# Fitting a minibinder to a sigma factor sensor

The binder covered a mostly helical surface on a sensor of an ECF-type sigma factor from Marinilabiliaceae. Leucines and isoleucines lay exposed there among many lysines and arginines, offering both nonpolar patches and positive charge.

Target sequence: MNKTFLLIILFLSIHIFSWGQQFSREEKIERLKAQKVAFITNKLNLSTEEAQAFWPVYNDFFKKREGLARQKKQITLDLQNNWMKYSSEKKTELADSLINFRLKEAKLEQAYHQKFKSILSIDKVIKLYNSEQQYKNYLLTQIRNQNSLKPSQREAKRK

Starting 72-residue minibinder: DKEELYSLIEAFLSEYFPDDPEFVSSVIELLRSSDLSPEEATDDVIIIIVGVGGDGEDAEEVAEELEEYLSR

The predicted pose of the binder on its target:
Amino acid sequence: MNKTFLLIILFLSIHIFSWGQQFSREEKIERLKAQKVAFITNKLNLSTEEAQAFWPVYNDFFKKREGLARQKKQITLDLQNNWMKYSSEKKTELADSLINFRLKEAKLEQAYHQKFKSILSIDKVIKLYNSEQQYKNYLLTQIRNQNSLKPSQREAKRK
Amino acid sequence: DKEELYSLIEAFLSEYFPDDPEFVSSVIELLRSSDLSPEEATDDVIIIIVGVGGDGEDAEEVAEELEEYLSR
């Protein structure tokens, strides 16, 4: 194996291990979403039948919950950007809306708790609620591992 | 200045994760320990928000919000 061919293989290997740097942000995100599905499915030890019933419901729940969170954030930004322009009456209206969104979030969680109980044993439902924090830690570990490769590549490029 | 960047990122992340300050701190520690460019750090922040938020978050909207936030 000559040096030129070996260098080409090494270069391609570095690029493959840096997949997060070669792929668009959208492609990275889709890969991480698939990893989340695998992580939670394994963590809860879901059967095939459980996974087929669970994932559509969980995805719908998560989409709706994040939608409410975005609406709350939009109200907060509206207050920040227009604080000096808004009357006390307008500020009161927006503050009341923030509290009402927290109630909507709780009602959404309560409704989907019932749906999860209808699909999964209570042990798995409890594991589900713990799995969201565990997934956050897992995600940071994956990104940390990818970032460890990045410093090696950056050092090589500078030399 | 990277410490100013991390301070702004911490505030931004706290808007997305108001009930999980420990996670926000962990993200900041990750960014500091990774020796990333500002562009790489902001890309990781967007990826983390959308990765946790799933189908409920749009990456381009998060990126636009972050860029606007950092320009303050």
């Amino acid at each position: 194996m000559n040096k030129t061919f070996l260098l080409i293989i090494l270069f391609l290997s570095i690029h493959i291990f840096s997949w997060g740097q070669q792929f668009s942000r959208e492609e990275k995100i889709e890969r991480l979403k698939a990893q989340k599905v695998a992580f939670i499915t394994n963590k809860l030890n879901l059967s095939t039948e459980e996974a087929q019933a669970f994932w559509p419901v969980y995805n719908d729940f998560f989409k709706k919950r994040e939608g409410l969170a975005r609406q709350k954030k939009q109200i907060t930004l509206d207050l920040q950007n227009n604080w000096m322009k808004y009357s006390s009456e307008k500020k009161t209206e927006l503050a009341d809306s923030l509290i009402n969104f927290r109630l909507k979030e709780a009602k959404l969680e309560q409704a989907y708790h019932q749906k999860f109980k209808s699909i999964l044993s209570i042990d798995k439902v409890i594991k589900l609620y713990n799995s969201e924090q565990q997934y956050k830690n897992y995600l940071l570990t994956q990104i940390r591992n990818q970032n460890s490769l990045k410093p090696s590549q950056r050092e090589a490029k500078r030399k | 200045d990277k410490e100013e960047l991390y301070s702004l990122i911490e505030a931004f992340l706290s808007e997305y994760f108001p009930d999980d300050p420990e996670f926000v701190s962990s993200v900041i520690e990750l960014l500091r320990s990774s020796d990333l460019s500002p562009e790489e750090a902001t890309d990781d922040v967007i990826i983390i928000i959308v990765g946790v938020g799933g189908d409920g978050e749009d990456a381009e909207e998060v990126a636009e919000e972050l860029e606007e936030y950092l320009s303050r």

All structures and binding effects here came from computation, not experiment. Each variant was built on the baseline, the best design up to that point, and compared with it. Edits always refer to binder residues.

## 1. F17G+G51L

The binder's loop residue F17 grazed target K136, while G51, in helix 3, lay loosely against target K36, Y135 and L139. With F17G+G51L in place, the binder was predicted to roughly match the baseline, which stayed.

L51 packed against target L32, K33, Y135 and L139, but the pose shifted, and binder V27 and I48 lost target L140. Packing gained in one place may have been paid for in another.

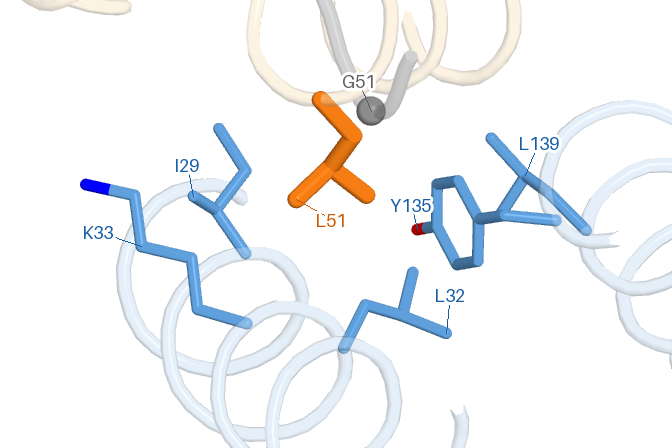
G51L near target L32, K33, Y135 and L139, with the old side chain gray, the new one orange and target residues blue. Throughout, dashed lines are the polar contacts of just the one model drawn; the text counts only contacts that most of the models share.

## 2. E15K+F23H

E15, in helix 1, brushed target K73, L77 and Q80, and F23, in helix 2, rested on target K136 and L140. Where E15K+F23H was made, predicted affinity fell sharply, and the pair was dropped.

The pose moved, K15 found no steady partner, and H23 kept only target L140. Positive charge near target K73 could be unwelcome, as could a polar ring in a nonpolar contact.

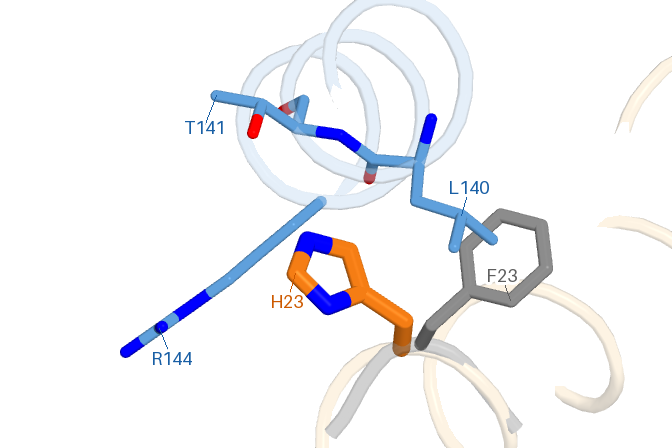
F23H near target L140, T141 and R144, with the old binder laid onto the new pose.

## 3. L30F+S34E

In helix 2, L30 nestled against target L140, I143 and R144, and S34 hydrogen-bonded to target N147. With these two edits, the modelled binding was poorer, so neither was kept.

E34 formed a salt bridge with target R144 but gave up the N147 bond, while F30 lost target L140. A rigid ring may fit this patch less well than leucine, though either edit could have been responsible.

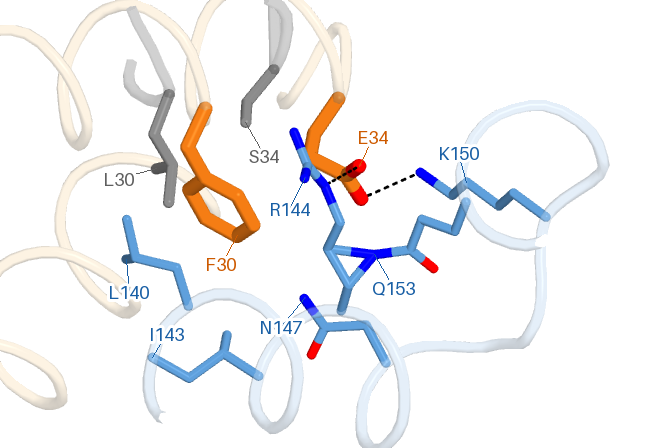
L30F+S34E beside target L140, I143, R144 and N147.

## 4. L36D+D44Y

Both old residues met target N147, L36 by packing from a loop and D44 through a hydrogen bond from helix 3. After L36D+D44Y, the binder showed a large predicted loss in affinity, and the baseline stood.

D36 made no lasting contact, and Y44 packed against the target's F17 instead. Binder S34 also let go of target N147. Losing this whole cluster around one asparagine probably explained the drop.

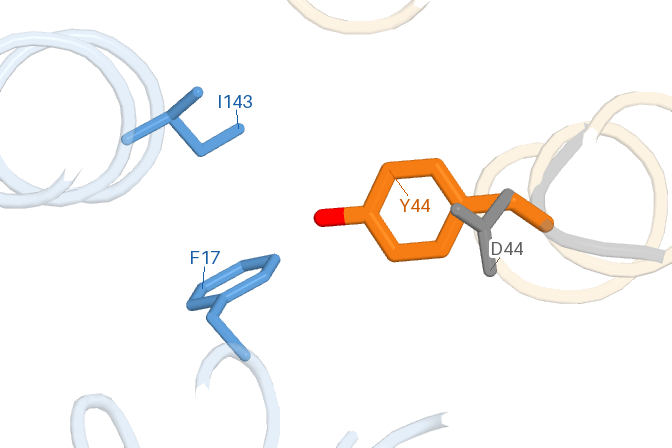
D44Y near target F17 and I143, with the old binder laid onto the new pose.

## 5. G51Q+G53R

These helix 3 glycines made only glancing contacts, G51 with target K36, Y135 and L139, and G53 with target F62 and E66. The model suggested that G51Q+G53R enhanced recognition of the target, and this became the baseline.

Q51 packed on target L32 and L139 and hydrogen-bonded to Y135 and the I29 backbone. R53 formed a salt bridge with target E66, while binder E57 no longer sat close to that like charge. Filling space and pairing charges plausibly helped, as might replacing flexible glycines in a helix.

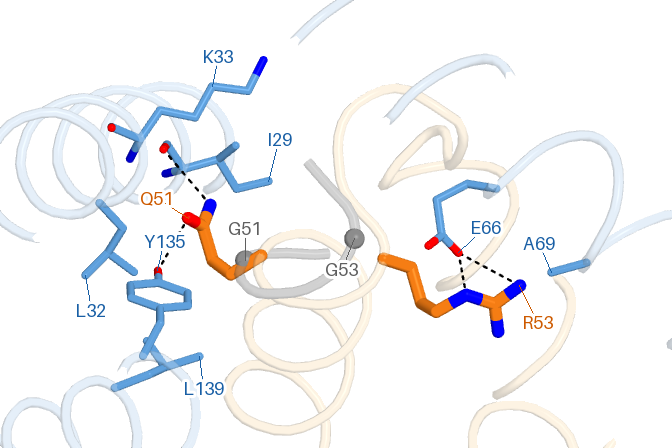
G51Q+G53R among target I29, L32, E66, Y135 and L139.

## 6. D35N+A59L

Loop residue D35 skimmed target R154, and A59, in helix 4, just reached target R25 and I29. With D35N+A59L in place, the binder was computed to perform about as well as the baseline, which was retained.

L59 settled onto target R25 and I29, and N35 grazed target Q153. However, binder E40 lost its bridge to target R154 and binder Q51 lost hydrogen bonds, perhaps cancelling the extra packing.

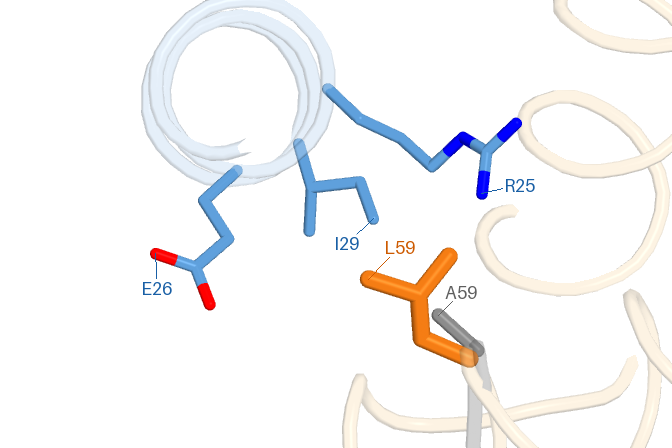
A59L beside target R25, E26 and I29.

## 7. I48L+R53L

In helix 3, I48 lay against target L140 and I143, and R53 paired with target E66. Where I48L+R53L was made, predicted affinity slipped, and the edits were discarded.

L48 kept its partners and added target L139, whereas L53 only brushed target F62 and E66. Leucine cannot complement an acid, so the missing salt bridge was the likelier cause, although binder V27 and S34 also lost packing.

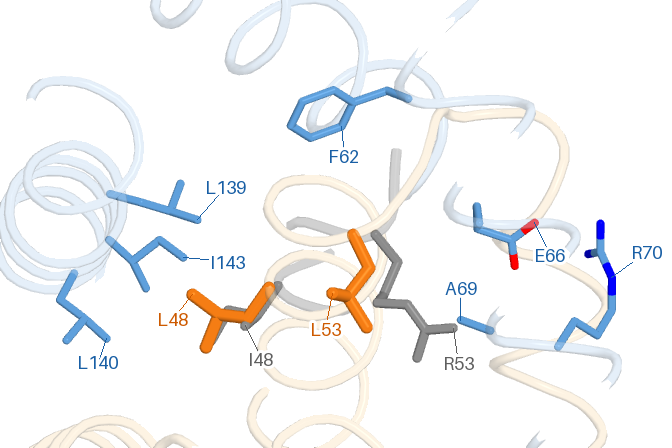
I48L+R53L with target E66, L139, L140 and I143.

## 8. Q51S+A63V

Q51 held its network with target I29, L32, K36, Y135 and L139, while A63, in helix 4, lightly touched target R25. With both replaced, binding was expected to be comparable, and the baseline remained.

S51 kept only the packing on target L139, and V63 stayed marginal. Glutamine's hydrogen bonds thus seemed dispensable, hinting that R53 mattered more in variant 5, although neither edit was tested alone.

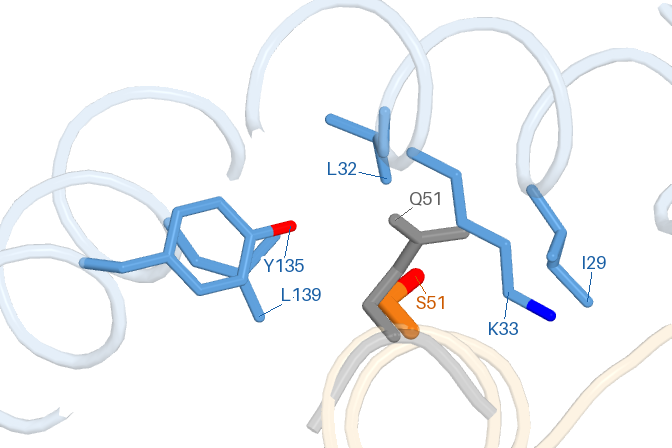
Q51S near target I29, L32, Y135 and L139.

## 9. S34Y+I47R

S34 bonded to target N147, and I47, in helix 3, packed against target R25, K28 and I29. After S34Y+I47R, the binder showed a computed loss in affinity, so the pair was set aside.

The pose shifted. Y34 lay across target R144, N147 and S148, R47 turned to target I143 and Q146, and binder D43 lost its bridge to target R25. Arginine probably suited the basic R25 and K28 neighborhood poorly.

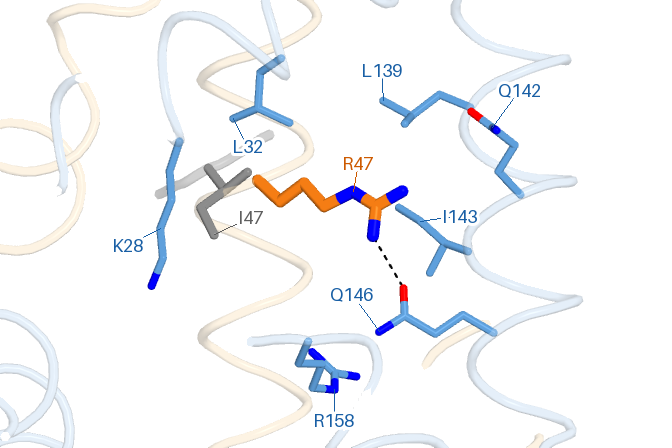
I47R among target K28, L32, I143 and Q146.

## 10. D20V+S33Y

Loop residue D20 formed a salt bridge with target K136, while S33, in helix 2, had no regular partner. The model suggested that D20V+S33Y hindered recognition, and it was not adopted.

Y33 gained packing on target R144, but V20 merely grazed target Q133, and binder E40 lost its bridge to target R154. The new aromatic contact apparently did not repay the lost charge pairs.

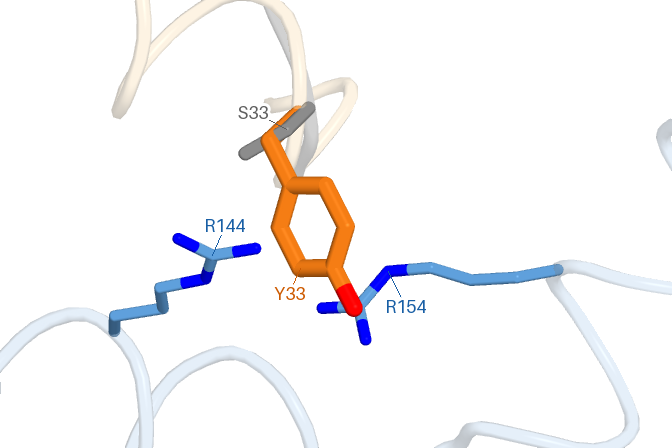
S33Y near target R144 and R154.

## 11. L36Y+I48W

L36 leaned on target N147, and I48 on target L140 and I143. With L36Y+I48W in place, the binder was predicted to underperform the baseline, which carried on unchanged.

Y36 made only faint contacts, W48 traded target L140 for L139, and binder D44 lost its hydrogen bond to target N147. The larger rings may have disturbed a region already well filled by aliphatic side chains.

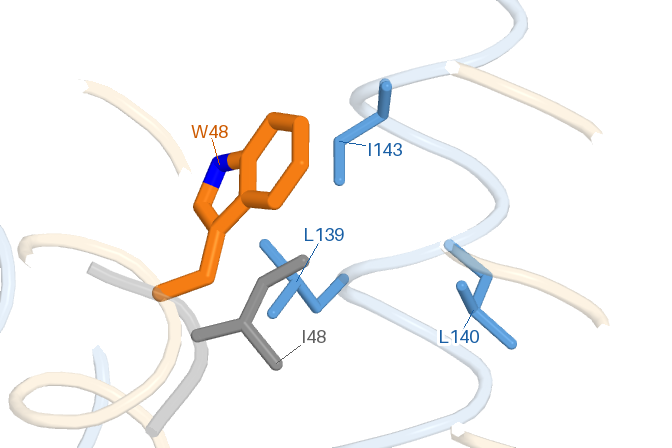
I48W against target L139, L140 and I143.

## 12. S34H+E60F

S34 hydrogen-bonded to target N147, and E60, in helix 4, paired with target R25. Where S34H+E60F was made, predicted affinity was roughly preserved, leaving the baseline in place.

H34 packed on target R144 and N147 and bonded to the R144 backbone, so histidine seemed a workable substitute. F60 had no steady contact. The E60 bridge was either minor or offset by the new contacts.

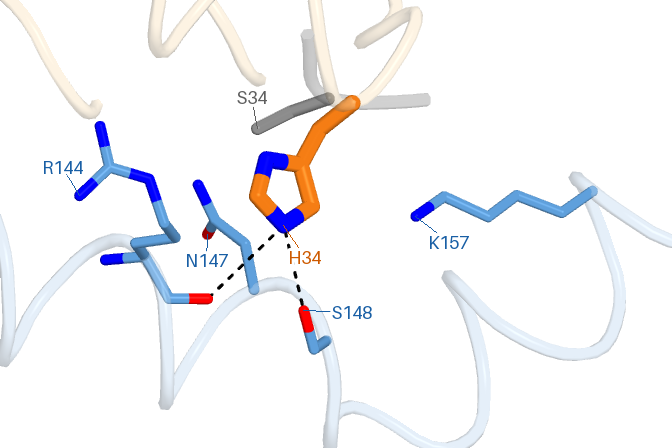
S34H beside target R144, N147 and S148.

## 13. E15A+E57Q

E15 lightly touched target K73 and L77, and loop residue E57 had no consistent partner. With these acids removed, modelled binding was comparable, and the edits were not carried forward.

A15 made no stable contact and Q57 just reached target R70. Neither acid appeared essential, which cast suspicion on the added lysine or F23H in variant 2.

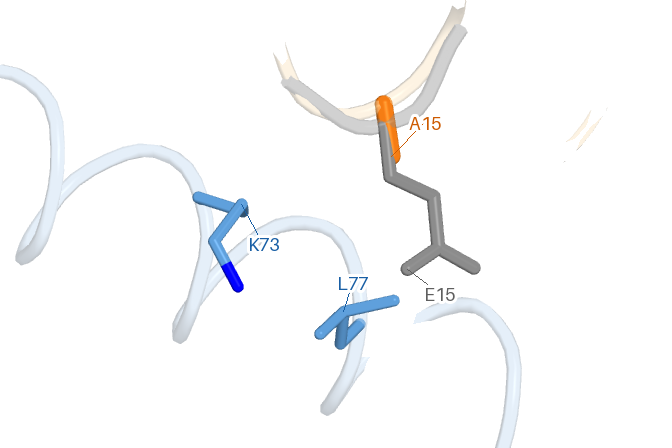
E15A near target K73 and L77.

## 14. F23L+D43E

F23 packed on target K136 and L140, and D43, in helix 3, formed a salt bridge with target R25. After F23L+D43E, the binder showed a predicted gain in affinity and became the baseline.

L23 kept the contact with target K136, E43 kept the R25 bridge, and binder D44 gained a bridge to target K150. Glutamate's longer reach or leucine's smaller bulk may have eased the fit. Other contacts disappeared, though, so the contacts only partly explained the gain.

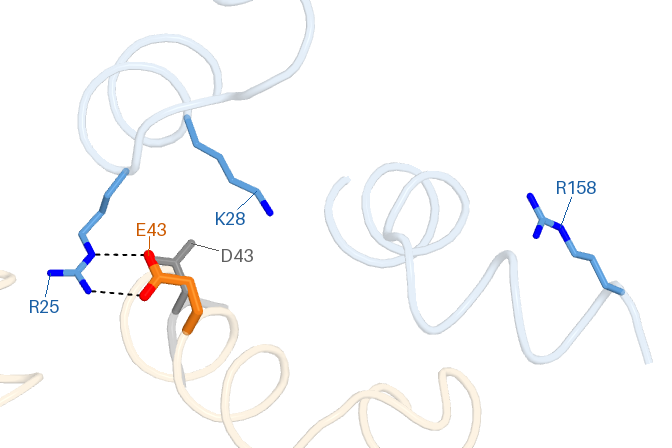
D43E near target R25, K28 and R158.

## 15. L30F+E43D

L30 sat against target L140, I143 and R144, while E43 paired with target R25. The model suggested that L30F+E43D weakened recognition, so both edits were dropped.

F30 retained all those partners and D43 bridged target R25 and K28, but binder D44 lost target K150. That bridge had arrived alongside E43, suggesting a link. Still, L30F had now appeared in two losing variants, so the ring's shape could also have been at fault.

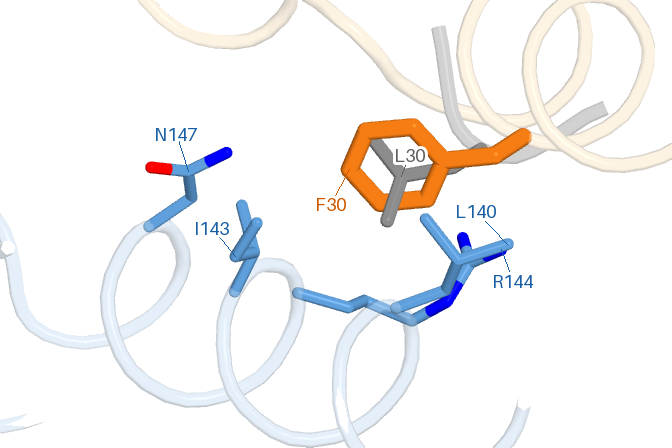
L30F against target L140, I143 and R144.

## 16. E40Q+E57L

In this baseline, E40 of helix 3 packed against target K150, and E57 formed a salt bridge with target R70. With E40Q+E57L in place, the binder was computed to be about level with the baseline, which was kept.

Q40 lost steady contact, L57 packed on target E66, and binder D44 lost its K150 bridge. Binder Q51 regained hydrogen bonds, perhaps compensating. None of the lost contacts looked indispensable.

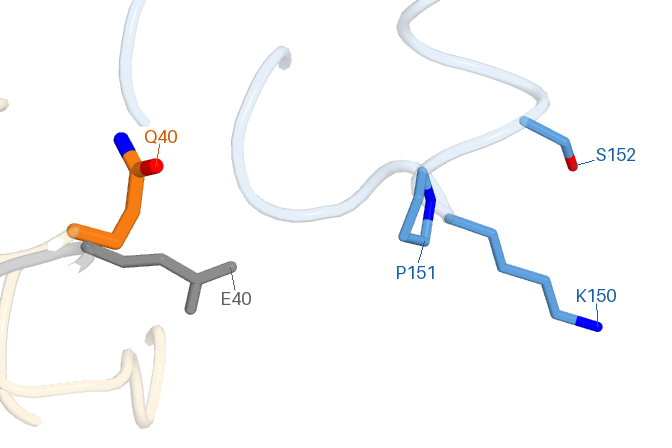
E40Q near target K150, P151 and S152.

## 17. L30R+E57D

L30 occupied the patch formed by target L140, I143 and R144, and E57 paired with target R70. Where L30R+E57D was made, predicted affinity plunged, and the baseline held.

The pose shifted, R30 moved to target I143 and N147, and D57 only skimmed target K33. Binder L23 and V27 lost their packing too. Since other replacements of E57 had been tolerated, the likelier cause was a positive charge in a nonpolar patch beside target R144.

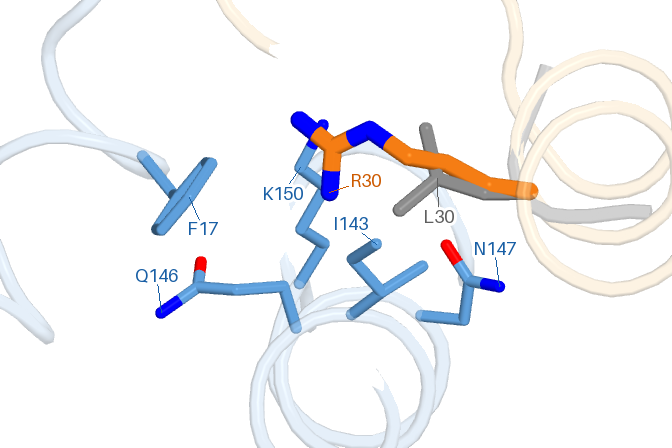
L30R near target I143, Q146 and N147, with the old binder laid onto the new pose.

## What this target wants

The best design was variant 14, carrying F23L+D43E+G51Q+G53R. It was predicted to bind better than the start, with a confidently modelled interface.

Final sequence: DKEELYSLIEAFLSEYFPDDPELVSSVIELLRSSDLSPEEATEDVIIIIVQVRGDGEDAEEVAEELEEYLSR

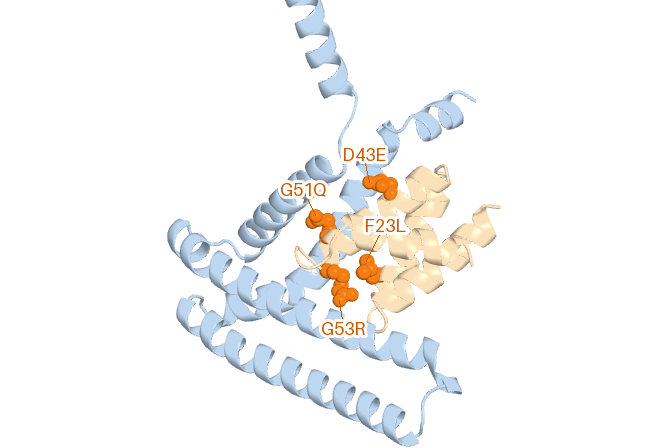
The final complex, with the target pale blue, the binder pale orange and side chains that differ from the start as orange spheres.

Because edits came in pairs, single-position preferences remain inferences. The predictions favored an aliphatic center, with binder V27, L30 and I48 covering target L140 and I143, I47 against target R25 and I29, and leucine at binder position 23 beside target K136. They also favored keeping binder S34, L36 and D44 around target N147, though histidine was tolerated at 34.

Around that center, the predictions favored complementary charges: binder D20 for target K136, E43 for target R25, and R53 for target E66. Binder positions 15, 40, 51, 57 and 60 looked more forgiving.

The changes to avoid, by these predictions, were arginine at binder positions 30 or 47, bulky rings at 30, 36, 44 or 48, and nonpolar replacements for D20 or R53. Histidine at 23 and lysine at 15 were also suspect. Extra contacts alone did not reliably improve predicted binding, especially when they displaced existing packing.